The target is an ArpU family transcriptional regulator from Limosilactobacillus fermentum. Its binding site is mostly helical, bringing a stretch near the start of the chain together with helices and loops from much further along.

The target sequence: MSGLLFKDIDRHATAWRVIKFLDRPLDHYLAMSGKNRADLKSPILDSQPKGTPSGNANENRMVNIWLAGQVVDCVALAMQHSRKQCQDVLLGQYTVDEMSNNELAEALHLSTTTFTERKQEALNEFADRFEYWITKRGLTGEVPDLHVYR

The starting design, an 86-residue minibinder: SPDMQTLIEFVRSIVRAFDENSDNDKRLDLAFMAYNKYKDQTDDEAVLDDIEAVMDLLYEARSDAEELEEAAEKLREYLKELEAAQ

This is the structural model for those sequences.
């Protein structure tokens, strides 16, 4: 009960928000940072970035490129630091492999029902891990919170 | 078309889930299963946008039983329109 001040997370809606984030906005962040979905499997340095780029009209484009790179790093860290069963789903569907739900369920030897439950669990773990990395890198407020509360 | 048939089957599956169940958590679980099943059956961006819009409608209404019943009614009407267009 030490978390009595924490809001109740709506796990269905959170999973849906994570899906939407990973399906389309992620591609924009990848493109802006010069990365691709294969890079989400690569090791990421855990260091805190130093200094914020200065902001004028021409430098706003450079700030956006820097932010996109930070967001992509946080995505990769969230996936790679997830529990193995959740990581298998996240990397299997949202990196370069582009596996369908049926293909991934078969590869993991899971029934459709069990796979759906595992996917919801994986998406919610991603929301938790992503919040940690976004906060650790000082990016709170630069990307939407992926948690949806009741 | 096969893409439109995918959309029809998706919406039909959700309407069935709502008609056959009164538990809103069960309804949303079944909707998520339908989403996972049918999104992989089409590459048509307009159909994928419509599938996403249906899921948005359900999740926006999820916390209020009256809003969720209104969403279900909108989907029943939408399904009738889709079927009539075929």
């Amino acid at each position: 009960m030490s978390g009595l001040l924490f809001k109740d997370i709506d796990r269905h809606a959170t999973a849906w928000r994570v899906i939407k984030f990973l399906d389309r906005p992620l591609d924009h962040y990848l493109a802006m940072s010069g990365k691709n979905r294969a890079d989400l499997k690569s090791p990421i340095l855990d260091s805190q970035p130093k200094g914020t780029p200065s902001g004028n009209a021409n430098e706003n484009r450079m700030v956006n490129i820097w932010l996109a790179g930070q967001v992509v790093d946080c995505v990769a860290l969230a996936m790679q630091h997830s529990r193995k069963q959740c990581q298998d789903v996240l990397l299997g569907q949202y990196t370069v492999d582009e596996m369908s739900n049926n293909e991934l369920a078969e590869a993991l030897h899971l029934s459709t029902t069990t796979f759906t439950e595992r996917k919801q669990e994986a998406l919610n773990e991603f929301a938790d891990r992503f919040e940690y990395w976004i906060t650790k890198r000082g990016l709170t407020g630069e990307v939407p919170d992926l948690h949806v509360y009741r | 078309s096969p893409d439109m048939q995918t959309l029809i089957e998706f919406v039909r599956s959700i309407v069935r889930a709502f008609d056959e169940n009164s538990d809103n958590d069960k309804r949303l679980d079944l909707a998520f299963m339908a989403y996972n099943k049918y999104k992989d059956q089409t590459d048509d961006e307009a159909v994928l946008d419509d599938i996403e819009a249906v899921m948005d409608l359900l999740y926006e209404a999820r916390s209020d039983a009256e809003e969720l019943e209104e969403a279900a009614e909108k989907l029943r009407e939408y399904l009738k329109e889709l079927e009539a267009a075929q």

Nothing here is measured in a lab: a prediction model supplies every structure and judges every outcome.

At the start, the binder's second helix reaches across target His12, Ile19, Thr116 and Asn101. Its third helix lies along target Trp16 and pairs charges with target Asp10, Lys20 and Arg24. Each step mutates the best design so far, the incumbent, and is compared with it.

What happens when binder Asp25 goes to Asn, Leu28 to Asp, Asp56 to Glu and Tyr59 to Ser? The combination is predicted to be severely damaging, and the starting design stays. Originally, Asp25 grazes target His12, Leu28 rests against it, Asp56 bonds to target Trp16 and Lys20, and Tyr59 covers target His12, Ala13 and Trp16. The variant cannot be placed reliably on the target. Lost hydrophobic packing is a plausible cause, but this step isolates no single mutation.

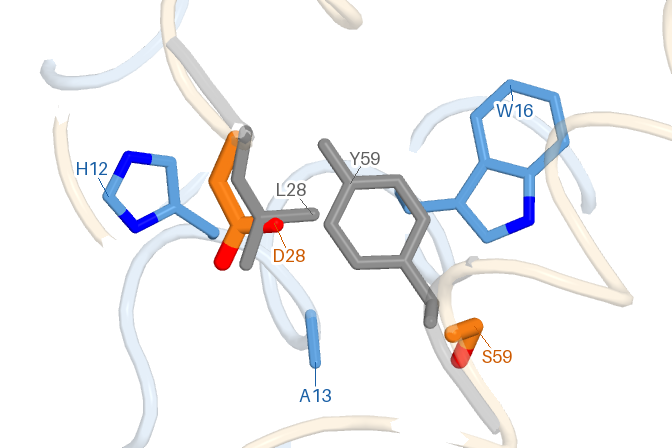
Tyr59 to Ser and Leu28 to Asp, overlaid on the earlier design's pose near target His12, Ala13 and Trp16, with old side chains gray, new ones orange and target residues blue. Only one of the repeated predictions is pictured each time, with dashes for its possible hydrogen bonds; the text counts only contacts that most of the models share.

How does the binder fare with just Met33 to Arg, in its second helix? This is predicted to be highly damaging and is dropped. Methionine lies against target Thr116, whereas the arginine variant has no dependable binding arrangement. A charge may be hard to accommodate among these particular binder neighbours, though there are no new contacts to check that against.

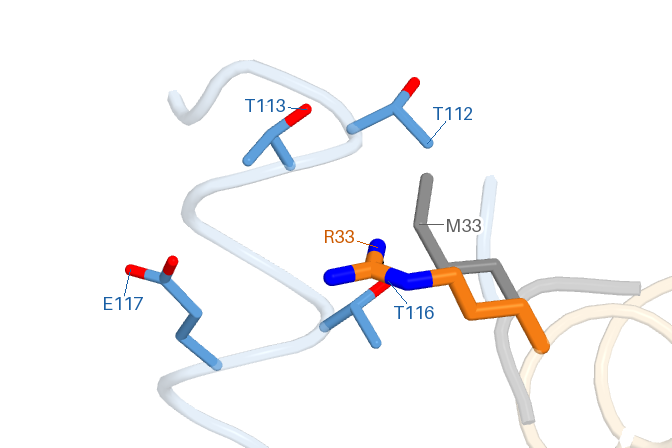
Met33 to Arg beside target Thr112, Thr113, Thr116 and Glu117.

What if binder Met33 to Arg comes with Asn36 to Leu, Asp40 to Glu and Arg62 to Ser? Together they are predicted to be strongly advantageous, and all four enter the incumbent. In the second helix, Arg33 lies against target Thr113 as well as Thr116. Leu36 gives up asparagine's side-chain hydrogen bonds to target Asn101 and Lys119, instead nestling against both and Thr116 while keeping a backbone hydrogen bond to Asn101. Glu40 preserves aspartate's contacts with target Ser100 and Asn101.

In the third helix, Ser62 hydrogen-bonds to target Asp10, replacing arginine's salt bridge there and its contacts with target Ala13 and Tyr149. Next door, binder Ser63 now meets target Arg150. Leucine may suit the carbon-rich parts of the target's threonine and lysine, but the credit belongs to the group. The same Arg33 appears in two opposite outcomes, so context matters.

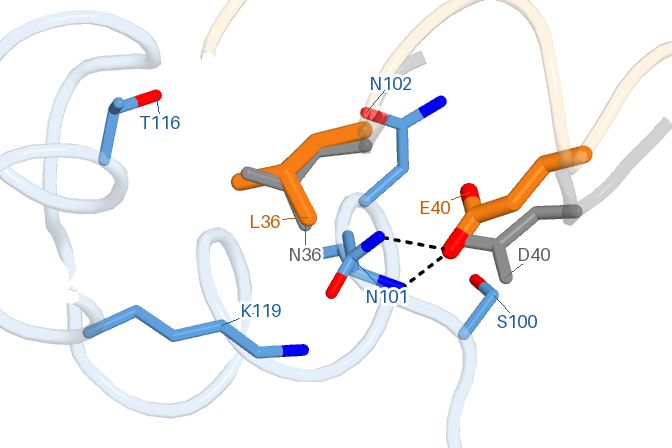
Asp40 to Glu and Asn36 to Leu among target Ser100, Asn101, Asn102, Thr116 and Lys119.

What does binder Lys39 to His do in the second helix? It is predicted to be advantageous and is carried forward. Lys39 forms a salt bridge with target Asp23 in the starting design, but by now has no lasting partner. Histidine only brushes target Asn101. Elsewhere, binder Glu52 gains contact with target Lys20, while binder Arg33 loses its packing against target Thr113. These small shifts do not clearly explain the gain.

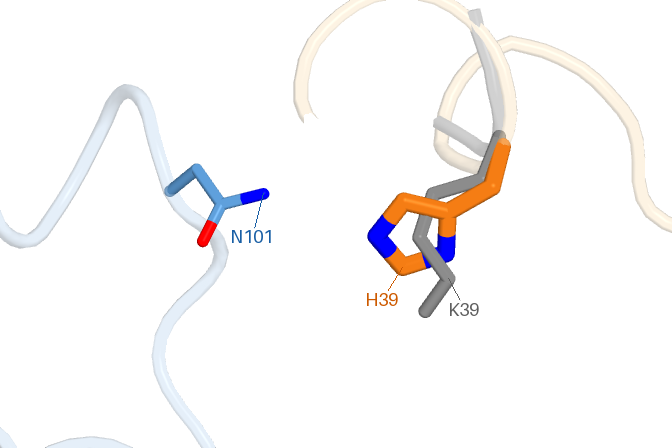
Lys39 to His near target Asn101.

Does it matter if binder Glu40 goes back to Asp? The reversal is predicted to be tolerated, with essentially no change, so the incumbent keeps Glu40. Both acids sit against target Ser100 and Asn101 and hydrogen-bond to the latter's backbone and side chain. Aspartate adds a bond to the backbone of target Asn102, without evident benefit. Either length seems able to deliver a carboxylate to this polar patch.

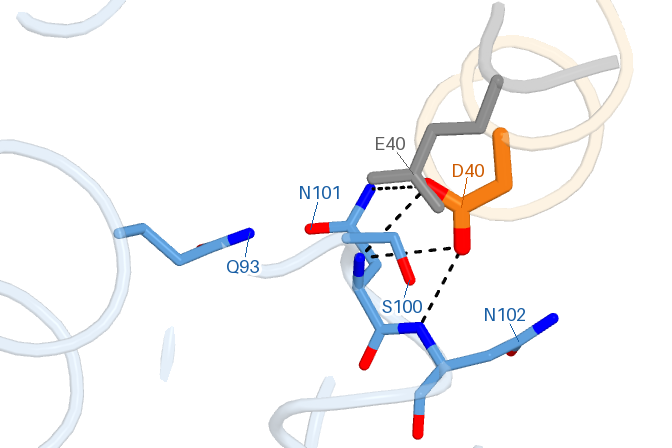
Glu40 to Asp beside target Gln93, Ser100, Asn101 and Asn102.

What about Gln5 to Glu, in the binder's first helix? Predicted to be tolerated, it leaves the design about level and is not adopted. Neither side chain keeps in contact with the target, which probably explains why the added charge matters so little.

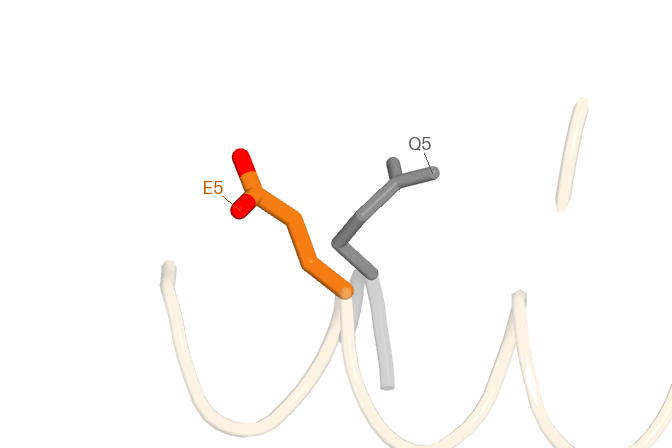
Gln5 to Glu, with no target residue close enough to be drawn.

What follows from changing binder Asp25 to Asn, Met55 to Val, Asp56 to Ile and Ser63 to Glu? The set is predicted to be very damaging, and the incumbent stands. Before the change, Asp25 skims target His12, Met55 leans on target Trp16, Asp56 bonds to target Trp16 and Lys20, and the loop residue Ser63 touches target Arg150. Afterwards, no trustworthy placement emerges. Isoleucine cannot make aspartate's polar bonds, and both it and valine branch close to the backbone, which can be awkward in a helix. Either effect could contribute.

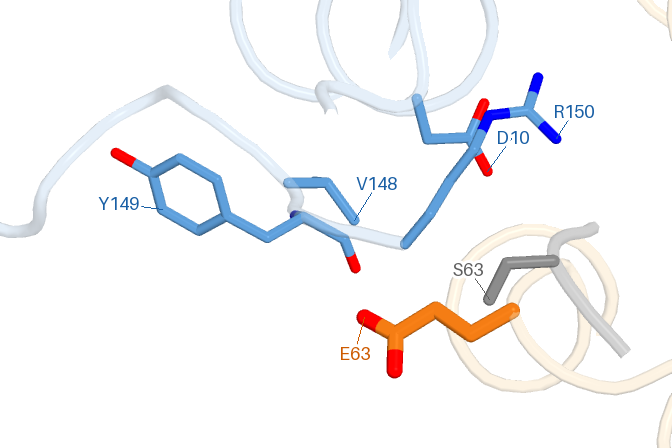
Ser63 to Glu near target Asp10, Val148, Tyr149 and Arg150.

How does binder Asp56 to Glu perform on its own? This third-helix mutation is predicted to be severely damaging and is discarded. Glutamate makes the same hydrogen bond to target Trp16 and the same salt bridge to target Lys20 as aspartate, so the contacts do not explain the loss. Perhaps the longer side chain must strain to fit the same space.

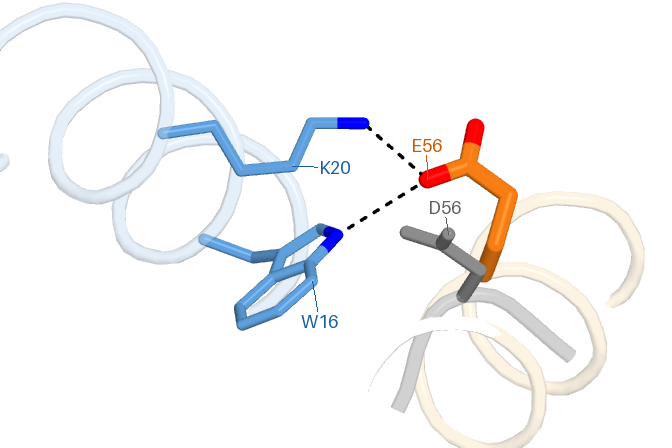
Asp56 to Glu facing target Trp16 and Lys20.

What is the effect of Phe32 to Asn, in the binder's second helix? It is predicted to be highly damaging, so Phe32 remains. The ring sits against target Ile19, Thr116 and Gln120, spanning parts of the site that are distant in sequence. With asparagine, the binder's position becomes uncertain. A small polar amide probably cannot replace that broad nonpolar surface.

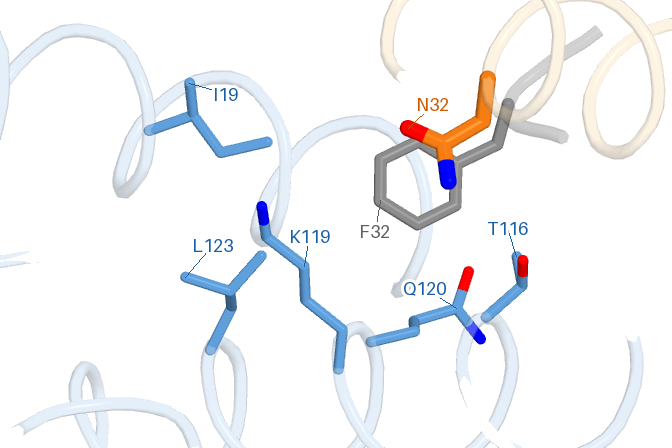
Phe32 to Asn among target Ile19, Thr116, Lys119, Gln120 and Leu123.

And if binder Glu40 goes to Ala? The mutation is predicted to be strongly damaging and is left behind. Glutamate's packing against target Ser100 and Asn101 disappears, along with its hydrogen bonds to Asn101, and alanine finds no persistent contact. Since aspartate serves about as well as glutamate, the likely requirement is a side chain that can reach this patch and accept hydrogen bonds.

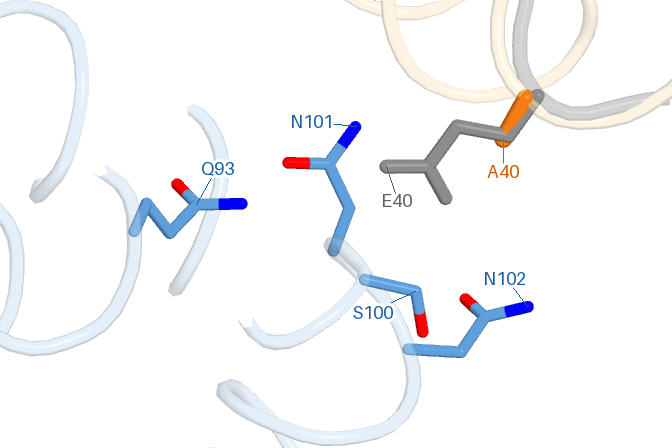
Glu40 to Ala beside target Gln93, Ser100, Asn101 and Asn102.

Where does binder Asp25 to Gly leave the design? It is predicted to be tolerated, making little difference, and the incumbent is unchanged. This second-helix position only grazes target His12 with either residue, suggesting that its side chain contributes little at the edge of the interface.

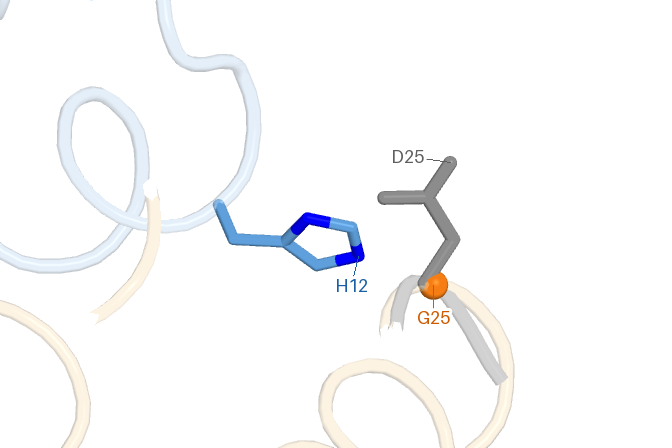
Asp25 to Gly near target His12.

What comes of binder Tyr35 to Asn, further along the same helix? The result is predicted to be very damaging, and tyrosine stays. Its ring rests against target Trp16, which asparagine scarcely reaches. The neighbours also shift: binder Asp29 and Phe32 gain packing against target His12 while binder Leu28 loses it, and binder Leu36 no longer presses against target Asn101. The large ring may both cover the tryptophan and help seat the helix.

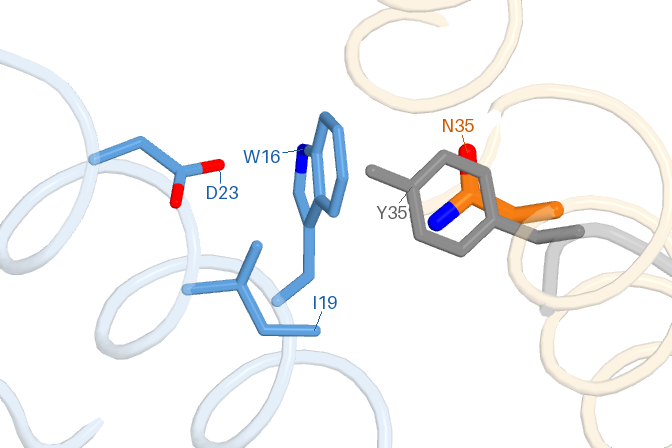
Tyr35 to Asn beside target Trp16, Ile19 and Asp23.

How does the design respond to Tyr59 to Met, in the binder's third helix? The mutation is predicted to be advantageous and joins the incumbent. Methionine covers target His12, Ala13 and Trp16 just as tyrosine does, and binder Arg33 gains contact with target Thr112. The local partners are unchanged, so the reason is uncertain, but a flexible nonpolar chain may follow this surface more closely than a rigid ring.

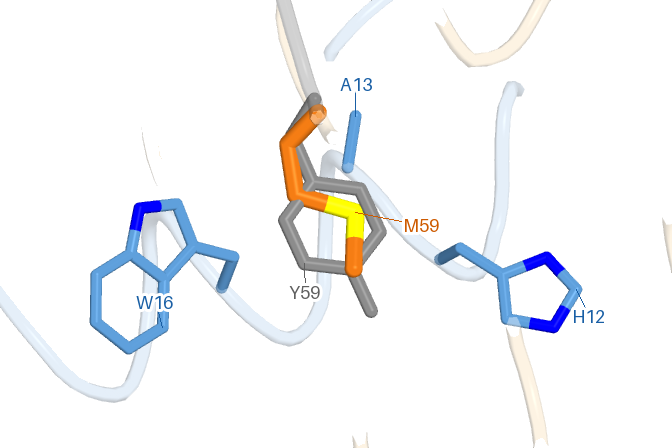
Tyr59 to Met against target His12, Ala13 and Trp16.

What happens with binder Asp56 to Tyr? It is predicted to be severely damaging, and Asp56 is retained. Tyrosine lies against target Trp16 but loses the hydrogen bond to it and the salt bridge to target Lys20. Binder Glu52 switches its own salt bridge from target Arg24 to Lys20. Taken with the glutamate result, this suggests that position 56 needs both aspartate's charge and its short reach.

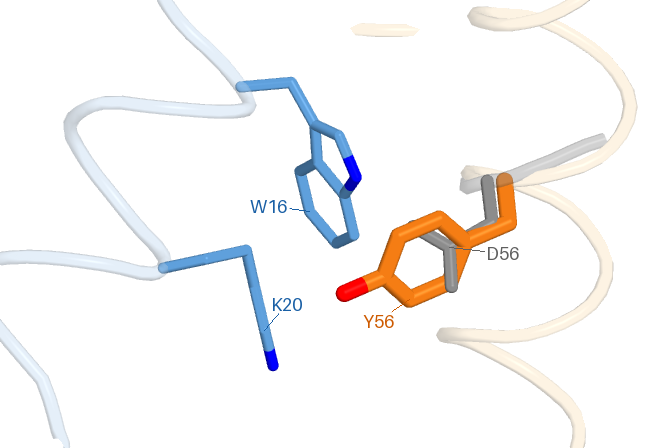
Asp56 to Tyr facing target Trp16 and Lys20.

What about a different ring, with binder Phe32 to His? This is predicted to be damaging and is not kept. In the incumbent, phenylalanine touches target Ala15, Ile19, Thr116, Gln120 and Leu123. Histidine leaves those partners to meet target Trp16 and hydrogen-bond to the backbone of target His12. As with asparagine, a smaller and more polar side chain appears to be a poor match for this largely nonpolar pocket.

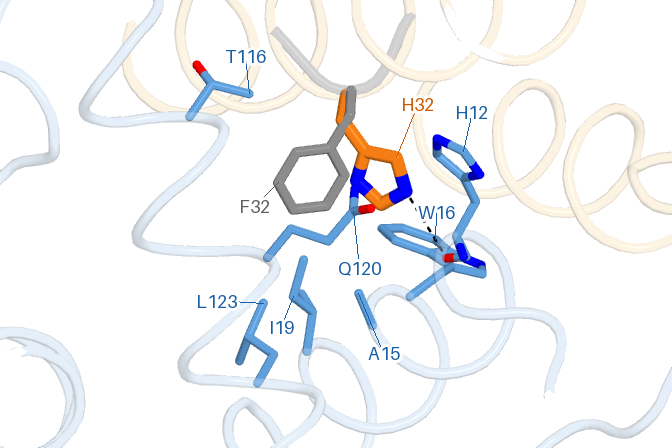
Phe32 to His among target His12, Ala15, Trp16, Ile19, Thr116, Gln120 and Leu123.

Does binder Asp25 to Ser shift the balance? It is predicted to be tolerated, with no real gain or loss, so Asp25 stays. Aspartate now rests against target His12, and serine makes only glancing contact. Like the glycine result, this points to a permissive position.

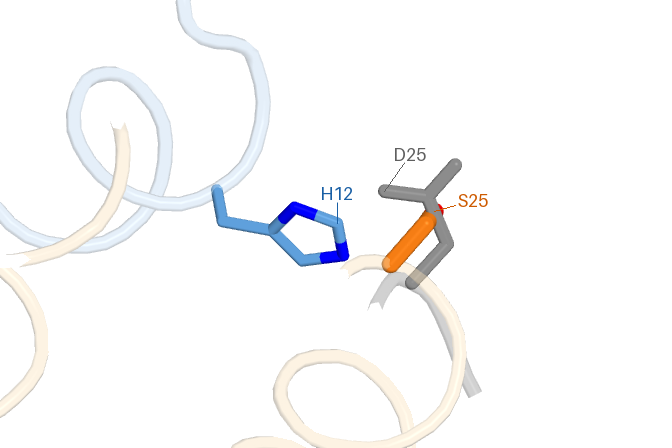
Asp25 to Ser near target His12.

What if the binder's second helix takes Asp25 to His, Asp29 to Ser, Phe32 to Tyr and Leu36 to His together? The combination is predicted to be highly damaging, and the incumbent holds. Beforehand, Asp25 touches target His12, Asp29 hydrogen-bonds to it, Phe32 fills the pocket around target Ile19, and Leu36 lies against target Asn101, Thr116 and Lys119. The variant has no convincing position on the target. Adding polar groups at the packing positions 32 and 36 could be responsible, as could altering the bond to His12, but the effects cannot be separated.

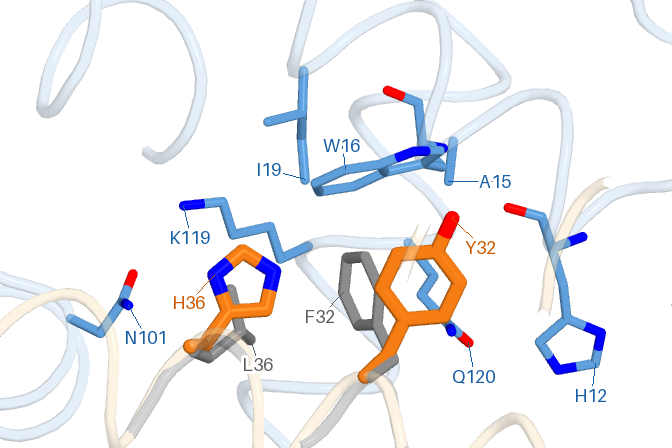
Leu36 to His and Phe32 to Tyr, overlaid on the earlier design's pose near target His12, Ala15, Trp16, Ile19, Asn101, Lys119 and Gln120.

The best design overall carries Met33 to Arg, Asn36 to Leu, Lys39 to His, Asp40 to Glu, Tyr59 to Met and Arg62 to Ser. It is predicted to be far better than the start, and its interface is modelled with confidence.

Its sequence: SPDMQTLIEFVRSIVRAFDENSDNDKRLDLAFRAYLKYHEQTDDEAVLDDIEAVMDLLMEASSDAEELEEAAEKLREYLKELEAAQ

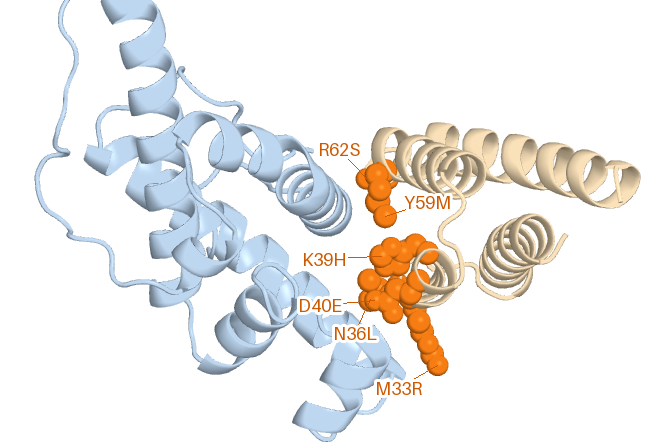
The whole final complex, with the target pale blue, the binder pale orange and the side chains that differ from the start as orange spheres.

Against this target, the predictions favor nonpolar packing flanked by well-placed acids. On the binder, that means phenylalanine at 32 for the pocket around target Ile19 and Leu123, and a large side chain such as tyrosine at 35 against target Trp16. Binder Met55 and Met59 also cover that tryptophan, with methionine preferred over tyrosine at 59. Binder position 56 does best with aspartate, linking target Trp16 and Lys20, while position 40 can use either aspartate or glutamate to hydrogen-bond to target Asn101.

Binder Arg33, Leu36 and Ser62 are favored as part of a group, and histidine is preferred to lysine at 39 for reasons that remain unclear. Binder positions 5 and 25 appear to leave room for variation. The predictions argue against smaller polar residues at binder positions 32 and 35, longer or bulkier ones at 56, removing the acid at 40, and introducing Arg33 without its accompanying mutations.